Engineer: What surface of the target does this nanobody cover?

Analyst: It covers a helical face, a neighbouring strand and nearby loops of a dTTP/UTP pyrophosphatase from Bacteroidota. The structures, and every gain, loss or tie in binding, are computed rather than measured.

Engineer: The target sequence is: MKTILTNKKIILGSKSPRRQELLKGLDIDFEIRTKDVNEDFPAELPDNKVASFLAEKKATAFKEDLNQNELLITSDTTVLINNKVLNKPANKIEAISMLKMLSGNVHHVISGVCIMDHHKKVVFDDITEVHFKHLSDDEISHYIDKYQPFDKAGSYGVQEWIGYAAVYKLVGSFYTVMGLPVHKVYETLKNW

The starting nanobody, numbered sequentially rather than by an antibody scheme, is: QVQLVETGGGLVQAGGSLRLSCAASGSISSIRATGWFRQAPGKEREFVATISRDGDDTYYADSVKGRFTISRDNGKNMVYLQMHSLKPEDTAIYYCAADYVSGVIPDDFYSYWGQGTQVTVSS

Predicted structure:
Amino acid sequence: MKTILTNKKIILGSKSPRRQELLKGLDIDFEIRTKDVNEDFPAELPDNKVASFLAEKKATAFKEDLNQNELLITSDTTVLINNKVLNKPANKIEAISMLKMLSGNVHHVISGVCIMDHHKKVVFDDITEVHFKHLSDDEISHYIDKYQPFDKAGSYGVQEWIGYAAVYKLVGSFYTVMGLPVHKVYETLKNW
Amino acid sequence: QVQLVETGGGLVQAGGSLRLSCAASGSISSIRATGWFRQAPGKEREFVATISRDGDDTYYADSVKGRFTISRDNGKNMVYLQMHSLKPEDTAIYYCAADYVSGVIPDDFYSYWGQGTQVTVSS
Repeated sequence: MKTILTNKKIILGSKSPRRQELLKGLDIDFEIRTKDVNEDFPAELPDNKVASFLAEKKATAFKEDLNQNELLITSDTTVLINNKVLNKPANKIEAISMLKMLSGNVHHVISGVCIMDHHKKVVFDDITEVHFKHLSDDEISHYIDKYQPFDKAGSYGVQEWIGYAAVYKLVGSFYTVMGLPVHKVYETLKNW
Repeated sequence: QVQLVETGGGLVQAGGSLRLSCAASGSISSIRATGWFRQAPGKEREFVATISRDGDDTYYADSVKGRFTISRDNGKNMVYLQMHSLKPEDTAIYYCAADYVSGVIPDDFYSYWGQGTQVTVSS
């Protein structure tokens, strides 16, 4: 752990409370710094590259603001089902539609990461396969009304009631589904 | 689709030099990085160098820093690997790879690969 933190101030470029908790779970000190970055990406970009592309785009926006001793971590998360990217729902109707699509099905969550200082930029992702049991209309309404998942891609957070009630199998990292592949972040920092 | 073709491999004596070329064709407008990897017999494929298409960002494996230089000619859609001070341990098949993101990227993350060119360094 001492080698990871030697002479570097770690900056997390995310407002996400989930990513803050996940990075804190690595027992490292960091500072939060944010920039607004539009999330446009090329139409020809493969769906499985969206998270890593956007993670890099977010990091590039900080490039001029990084001090010599600073190391930036950015991330983006996508939810994929049936060759479709599920974004954040605009309203309750859309959130219901998304959860009905995920219900009783298998989907993929991809979290992309960019880690950057003045000398090096590393970009990677991690993919977790998520298996949902069937959810009744009442279960879907319960989750949306209580947890208000409008700030989450795919209209859910795995750490919330819906993860307890509906997720019966994961192939990959749980933390990737939450929004940060901390095992890969840890290894990248250790070998920086 | 993107096609990558490597050229410039061959046999060279230790201490010598070679220049590898990677020609890209197809739907390359969104490609943001081209890199070189190598694989010696019985070993895993390892990163050598990468260059961004739109900037001057280059990254090198520690084992080749100071000896290898990656460069590009966007007008010809070419990426080059200039190799100097070659050692027997540089003997490998060298692969060109391309992707939609730049920086040091895991090899299984690169979207497109060439077929490789053999470099053999004799002592």

How do they meet?

Analyst: Mostly through the binder's CDR3. Its Val101 lies between the target's helix and strand, Val104 pairs with the strand's backbone, and Phe109 spans both elements. Binder Arg32, Asp57 and Asp99 form salt bridges with target Glu56, Lys63 and Lys49, respectively.

Engineer: In which direction does Val104Thr, in CDR3, push predicted binding?

Analyst: Downward. Val104 makes backbone hydrogen bonds with target Lys121 and Val123, while the threonine variant has no reliable pose. Threonine keeps the shape and could make the same backbone bonds, so its added polarity may be the trouble. The start remains the incumbent, our best design so far.

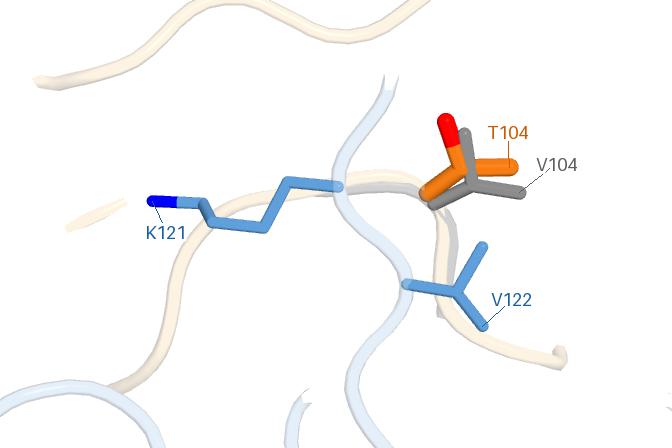
Val104Thr beside target Lys121 and Val122, with the old side chain gray, the new one orange and target residues blue. The close-ups each come from a single predicted structure, whose polar contacts are dashed; the discussion ignores those that don't recur across predictions.

Engineer: Is the target predicted to be bound less tightly after Gly103Trp, next door?

Analyst: Yes, far less tightly. Gly103 only grazes target Lys121, and with tryptophan the binder cannot be placed with confidence. The loop may need glycine's small size or backbone freedom just before it joins the strand.

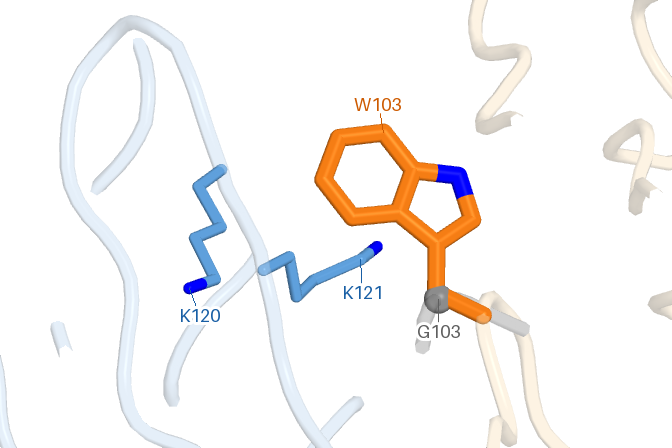
Gly103Trp with target Lys120 and Lys121.

Engineer: Is Asp57Tyr/Ser102Trp, in CDR2 and CDR3, predicted to be better, worse or the same as the incumbent?

Analyst: Worse. Binder Asp57 bridges to target Lys63, and Ser102 hydrogen-bonds to target Glu56 and Lys121. Both give way to large rings, and no dependable pose emerges. Either substitution could be responsible.

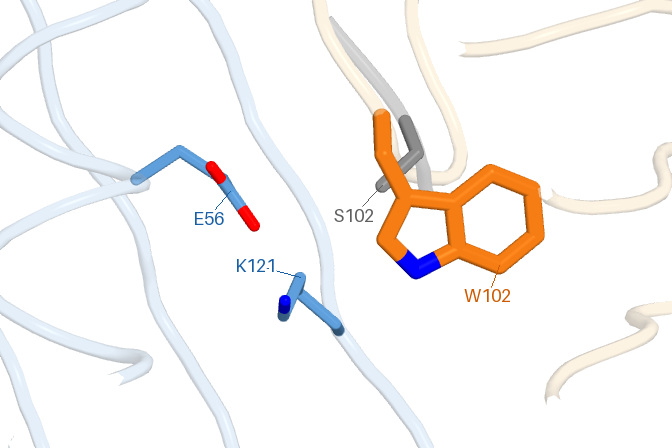
Ser102Trp with target Glu56 and Lys121.

Engineer: Which way does Ser102Phe alone move predicted binding?

Analyst: Upward, and it becomes the incumbent. The serine's hydrogen bonds disappear, and phenylalanine only brushes target Glu56, Lys121 and Val123. Those contacts don't explain the gain, though they suggest the serine's bonds are dispensable.

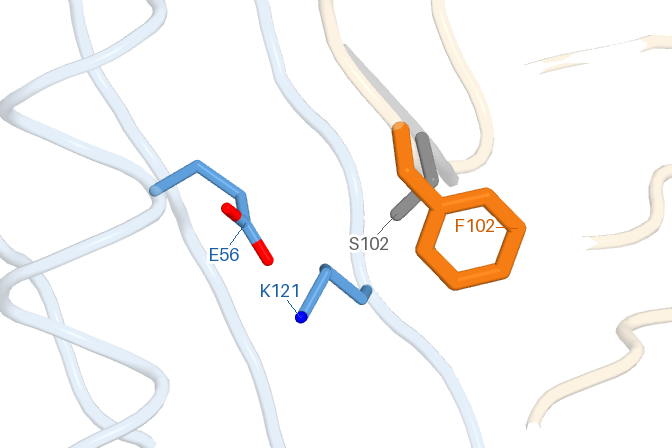
Ser102Phe with target Glu56 and Lys121.

Engineer: Should we expect a looser hold on the target after Phe102Asp?

Analyst: No, about equally tight. In place of the ring's light contacts, aspartate forms a salt bridge with target Lys121 but sits near the like charge of Glu56, and the two effects may cancel. Binder Phe109 also trades target Lys49 and Ser52 packing for Phe124. We keep Phe102.

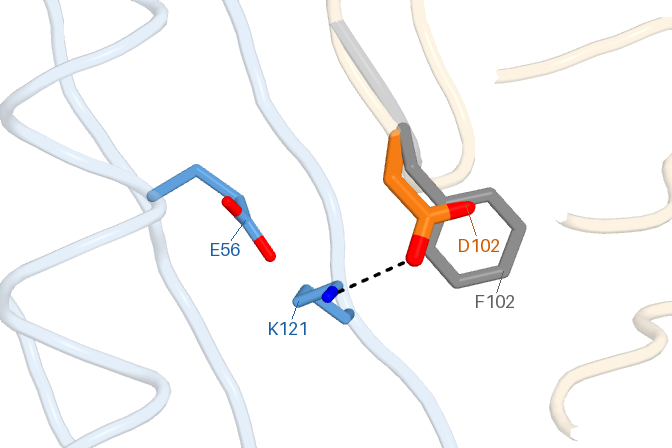
Phe102Asp with target Glu56 and Lys121.

Engineer: How does Ser30Tyr/Phe102Tyr, in CDR1 and CDR3, compare with the incumbent?

Analyst: It is predicted to be far worse. The pose shifts, and binder position 30 leaves its hydrogen bond with target Glu44 to lie against Pro46 and Lys49. Tyr102 settles against target Lys121 and Val123, bonding to the latter's backbone, and binder Arg32 regains a bridge to Glu56 that the incumbent lacks.

But CDR2 lets go: Asp57 loses target Lys63, and Tyr59 loses Lys120 and Lys121. That may outweigh the gains, though this round cannot separate the substitutions.

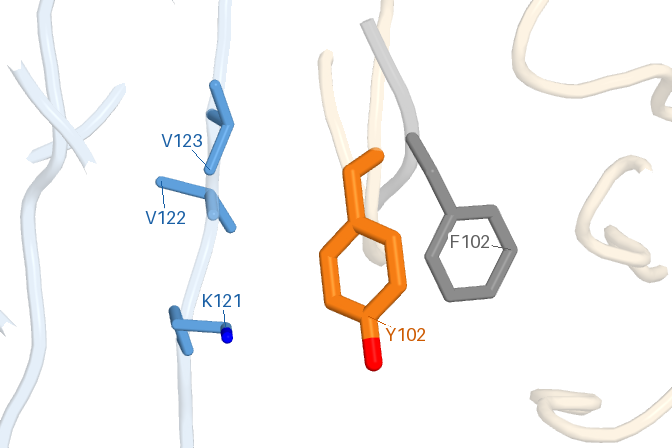
Phe102Tyr with target Lys121, Val122 and Val123, the old binder laid onto the new pose.

Engineer: In which direction does Phe109Trp, in CDR3, push predicted binding?

Analyst: Sharply downward. Tryptophan keeps the backbone hydrogen bond to target Lys49 and the packing with Lys49, Ser52 and Asp125, and adds Val123 and Phe124. Yet binder Val104 loses its backbone bond to Val123. The larger ring may be prying the strand pairing apart, at a cost the extra contact cannot repay.

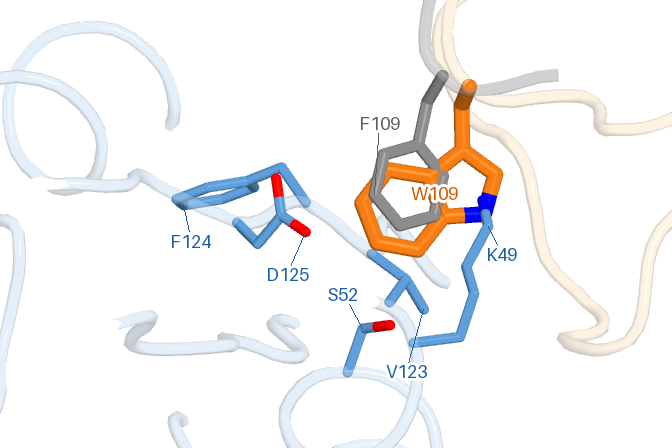
Phe109Trp with target Lys49, Ser52, Val123, Phe124 and Asp125.

Engineer: Is the target predicted to be bound less tightly after Val101Ile/Tyr110Met, both in CDR3?

Analyst: No, more tightly, and both are carried forward. Ile101 retains the valine's contacts with target Ser52, Phe53, Glu56 and Val123 and also reaches Lys49. Binder Val104 picks up target Val122, while Ile105 loses Val123. Position 110 has no consistent target contact either way. Fuller nonpolar packing at 101 is plausible, but neither substitution can take the credit alone.

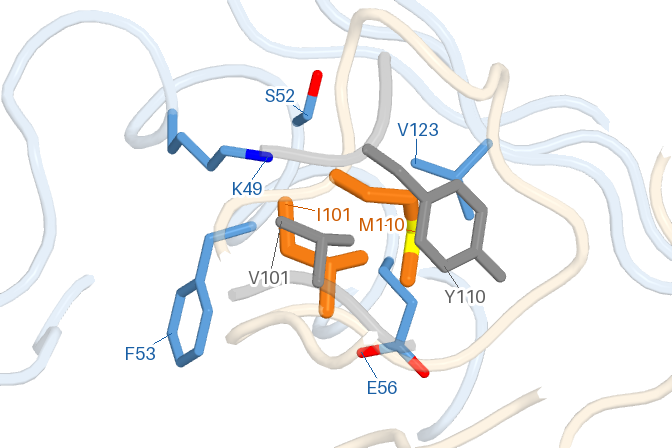
Val101Ile/Tyr110Met with target Lys49, Ser52, Phe53, Glu56 and Val123.

Engineer: Is Ile101Asp expected to be better, worse or the same as this incumbent?

Analyst: Far worse. Isoleucine's packing between helix and strand gives way to a complex with no trustworthy pose. A carboxylate is probably costly to bury beside the target's nonpolar Phe53 and Val123, especially with acidic Glu56 nearby.

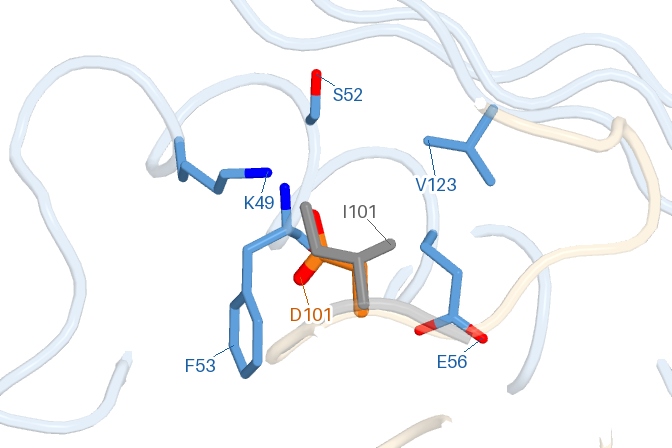
Ile101Asp with target Lys49, Ser52, Phe53, Glu56 and Val123, the variant laid onto the earlier design's pose.

Engineer: Where does Arg32Ile/Ile101Leu, in CDR1 and CDR3, send predicted binding?

Analyst: Steeply downward, with no reliable pose. Binder Arg32 has no lasting target contact in the incumbent, whereas Ile101 is well nestled. Leucine could fit badly, or arginine could matter indirectly; the pair doesn't tell us which.

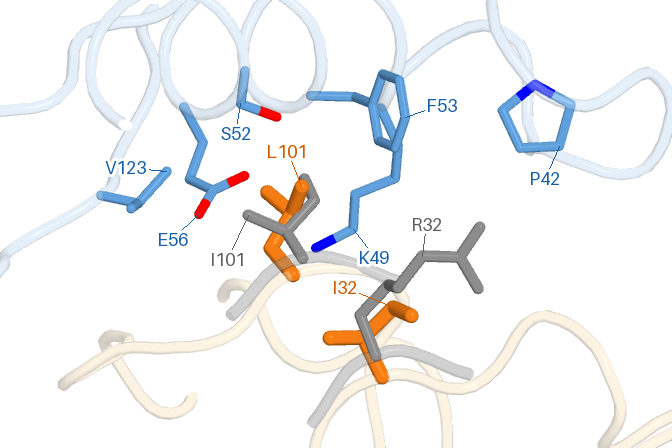
Arg32Ile/Ile101Leu with target Pro42, Lys49, Ser52, Phe53, Glu56 and Val123.

Engineer: Should we expect the target to be held less tightly after Phe109Met?

Analyst: No, more tightly, making this the incumbent. Methionine keeps the backbone bond to target Lys49 and the contact with Asp125, exchanging packing against Lys49 and Ser52 for Phe124. Binder Val104 loses its contact with Val122 but keeps its backbone pairing. Given the tryptophan result, a slim, flexible side chain seems to fit more easily here.

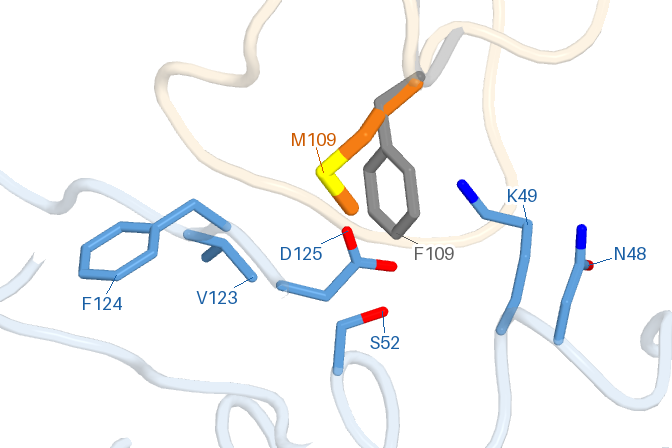
Phe109Met with target Asn48, Lys49, Ser52, Val123, Phe124 and Asp125.

Engineer: Is Ile101Leu by itself predicted to be better, worse or the same?

Analyst: Worse. Leucine still meets target Lys49, Ser52 and Phe53, but loses Glu56 and Val123. Binder Phe102 gains a backbone bond to Glu56 and Val104 regains Val122, while Ser30 loses target Pro42 and Tyr59 loses His119. Branching close to the backbone, as in valine and isoleucine, apparently helps this position touch helix and strand together.

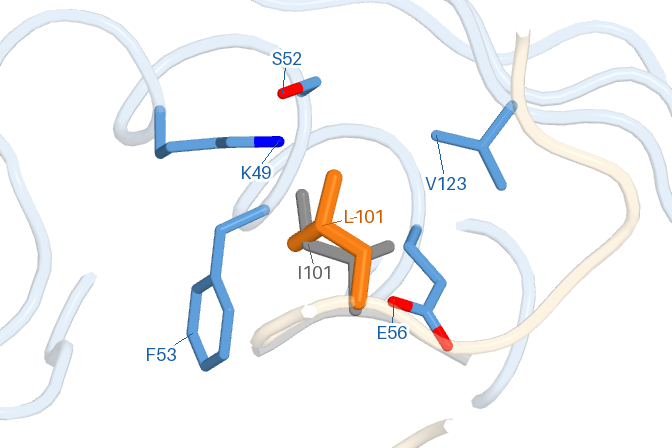
Ile101Leu with target Lys49, Ser52, Phe53, Glu56 and Val123.

Engineer: In which direction does Tyr59Arg, in CDR2, push predicted binding?

Analyst: Far downward. The tyrosine rests against target His119, Lys120 and Lys121, and the arginine variant cannot be placed with confidence. A ring can lie along the nonpolar stems of lysines, whereas another positive charge is likely to be repelled.

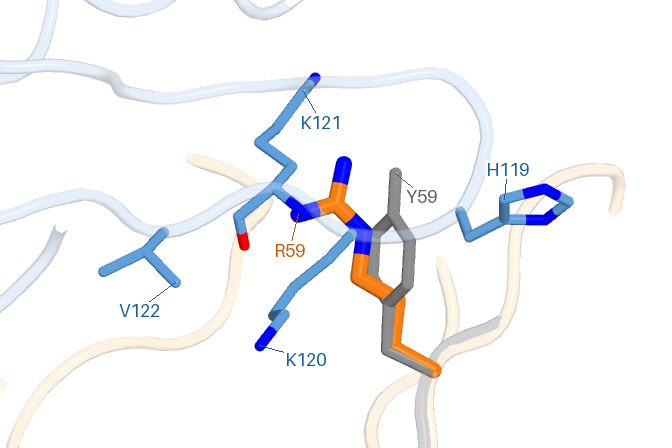
Tyr59Arg with target His119, Lys120, Lys121 and Val122, the variant laid onto the earlier design's pose.

Engineer: Is the target predicted to be bound less tightly after Tyr59Ala?

Analyst: Yes, much less tightly. Alanine keeps no regular contact with that patch, and binder Asp57 loses its salt bridge to target Lys63. Since alanine is uncharged, repulsion cannot explain both results at 59. The ring itself appears to steady CDR2 against the target.

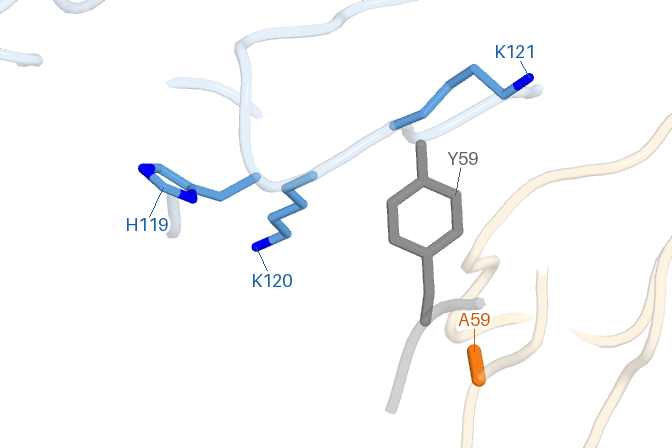
Tyr59Ala with target His119, Lys120 and Lys121.

Engineer: How does Gly103Ile/Met109Tyr compare with the incumbent?

Analyst: It is predicted to be far worse. Binder Gly103 skims target Lys121 and Met109 lies against Phe124 and Asp125, but with both replaced there is no dependable pose. Added bulk has hurt at each position before, so either or both could be responsible.

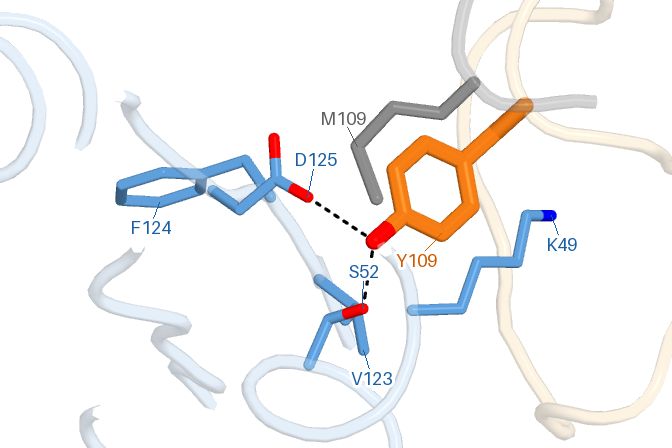
Met109Tyr with target Lys49, Ser52, Val123, Phe124 and Asp125.

Engineer: Which way does Ser30Tyr alone move predicted binding?

Analyst: Nowhere; it stays about level, so we keep Ser30. Like serine, tyrosine touches target Pro42 and Glu44 and hydrogen-bonds to Glu44. This points toward Phe102Tyr, or the combination, as the cause of the earlier double substitution's decline, although the surrounding sequence has since changed.

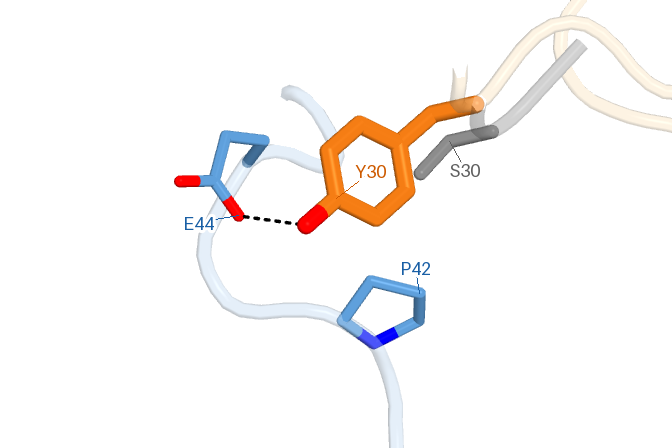
Ser30Tyr with target Pro42 and Glu44.

Engineer: Which design comes out best overall?

Analyst: The one carrying Val101Ile/Ser102Phe/Phe109Met/Tyr110Met. It has a confidently modelled interface and is predicted to bind far better than the start.

Its sequence is: QVQLVETGGGLVQAGGSLRLSCAASGSISSIRATGWFRQAPGKEREFVATISRDGDDTYYADSVKGRFTISRDNGKNMVYLQMHSLKPEDTAIYYCAADYIFGVIPDDMMSYWGQGTQVTVSS

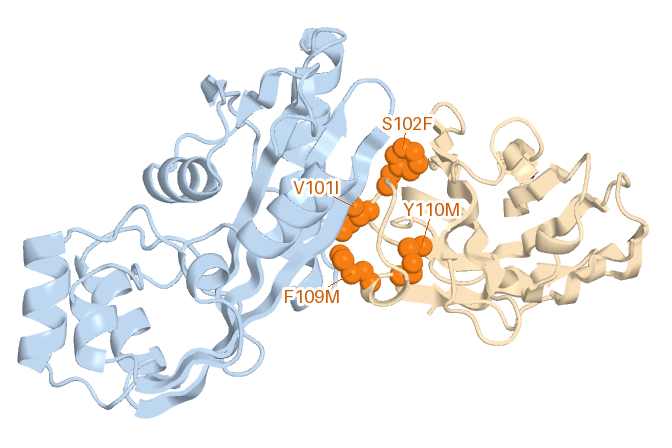
The whole final complex, with the target pale blue, the binder pale orange and side chains that differ from the start as orange spheres.

Engineer: So what does this target want from a binder?

Analyst: The predictions favor a CDR3 that fits closely between helix and strand. That means a nonpolar residue branched near the backbone at 101, such as isoleucine, glycine at 103, and valine at 104 pairing with the backbone of target Lys121 and Val123. At 109 they prefer flexible methionine, against target Phe124 and Asp125. In CDR2 they favor Tyr59 across the target's basic patch, with Asp57 bridging to Lys63.

Binder Asp99, Tyr100 and Pro106 also hold their contacts, with target Lys49, the Leu45 and Pro46 loop, and Phe124, respectively, but no round tests them. There is some latitude at 30, where serine and tyrosine tie, and at 102, where phenylalanine and aspartate do.

The predictions argue against aspartate or leucine at 101, bulk at 103, threonine at 104, tryptophan at 109, and arginine or alanine at 59. New contacts seem a poor trade when they cost the strand pairing or the grip of CDR2.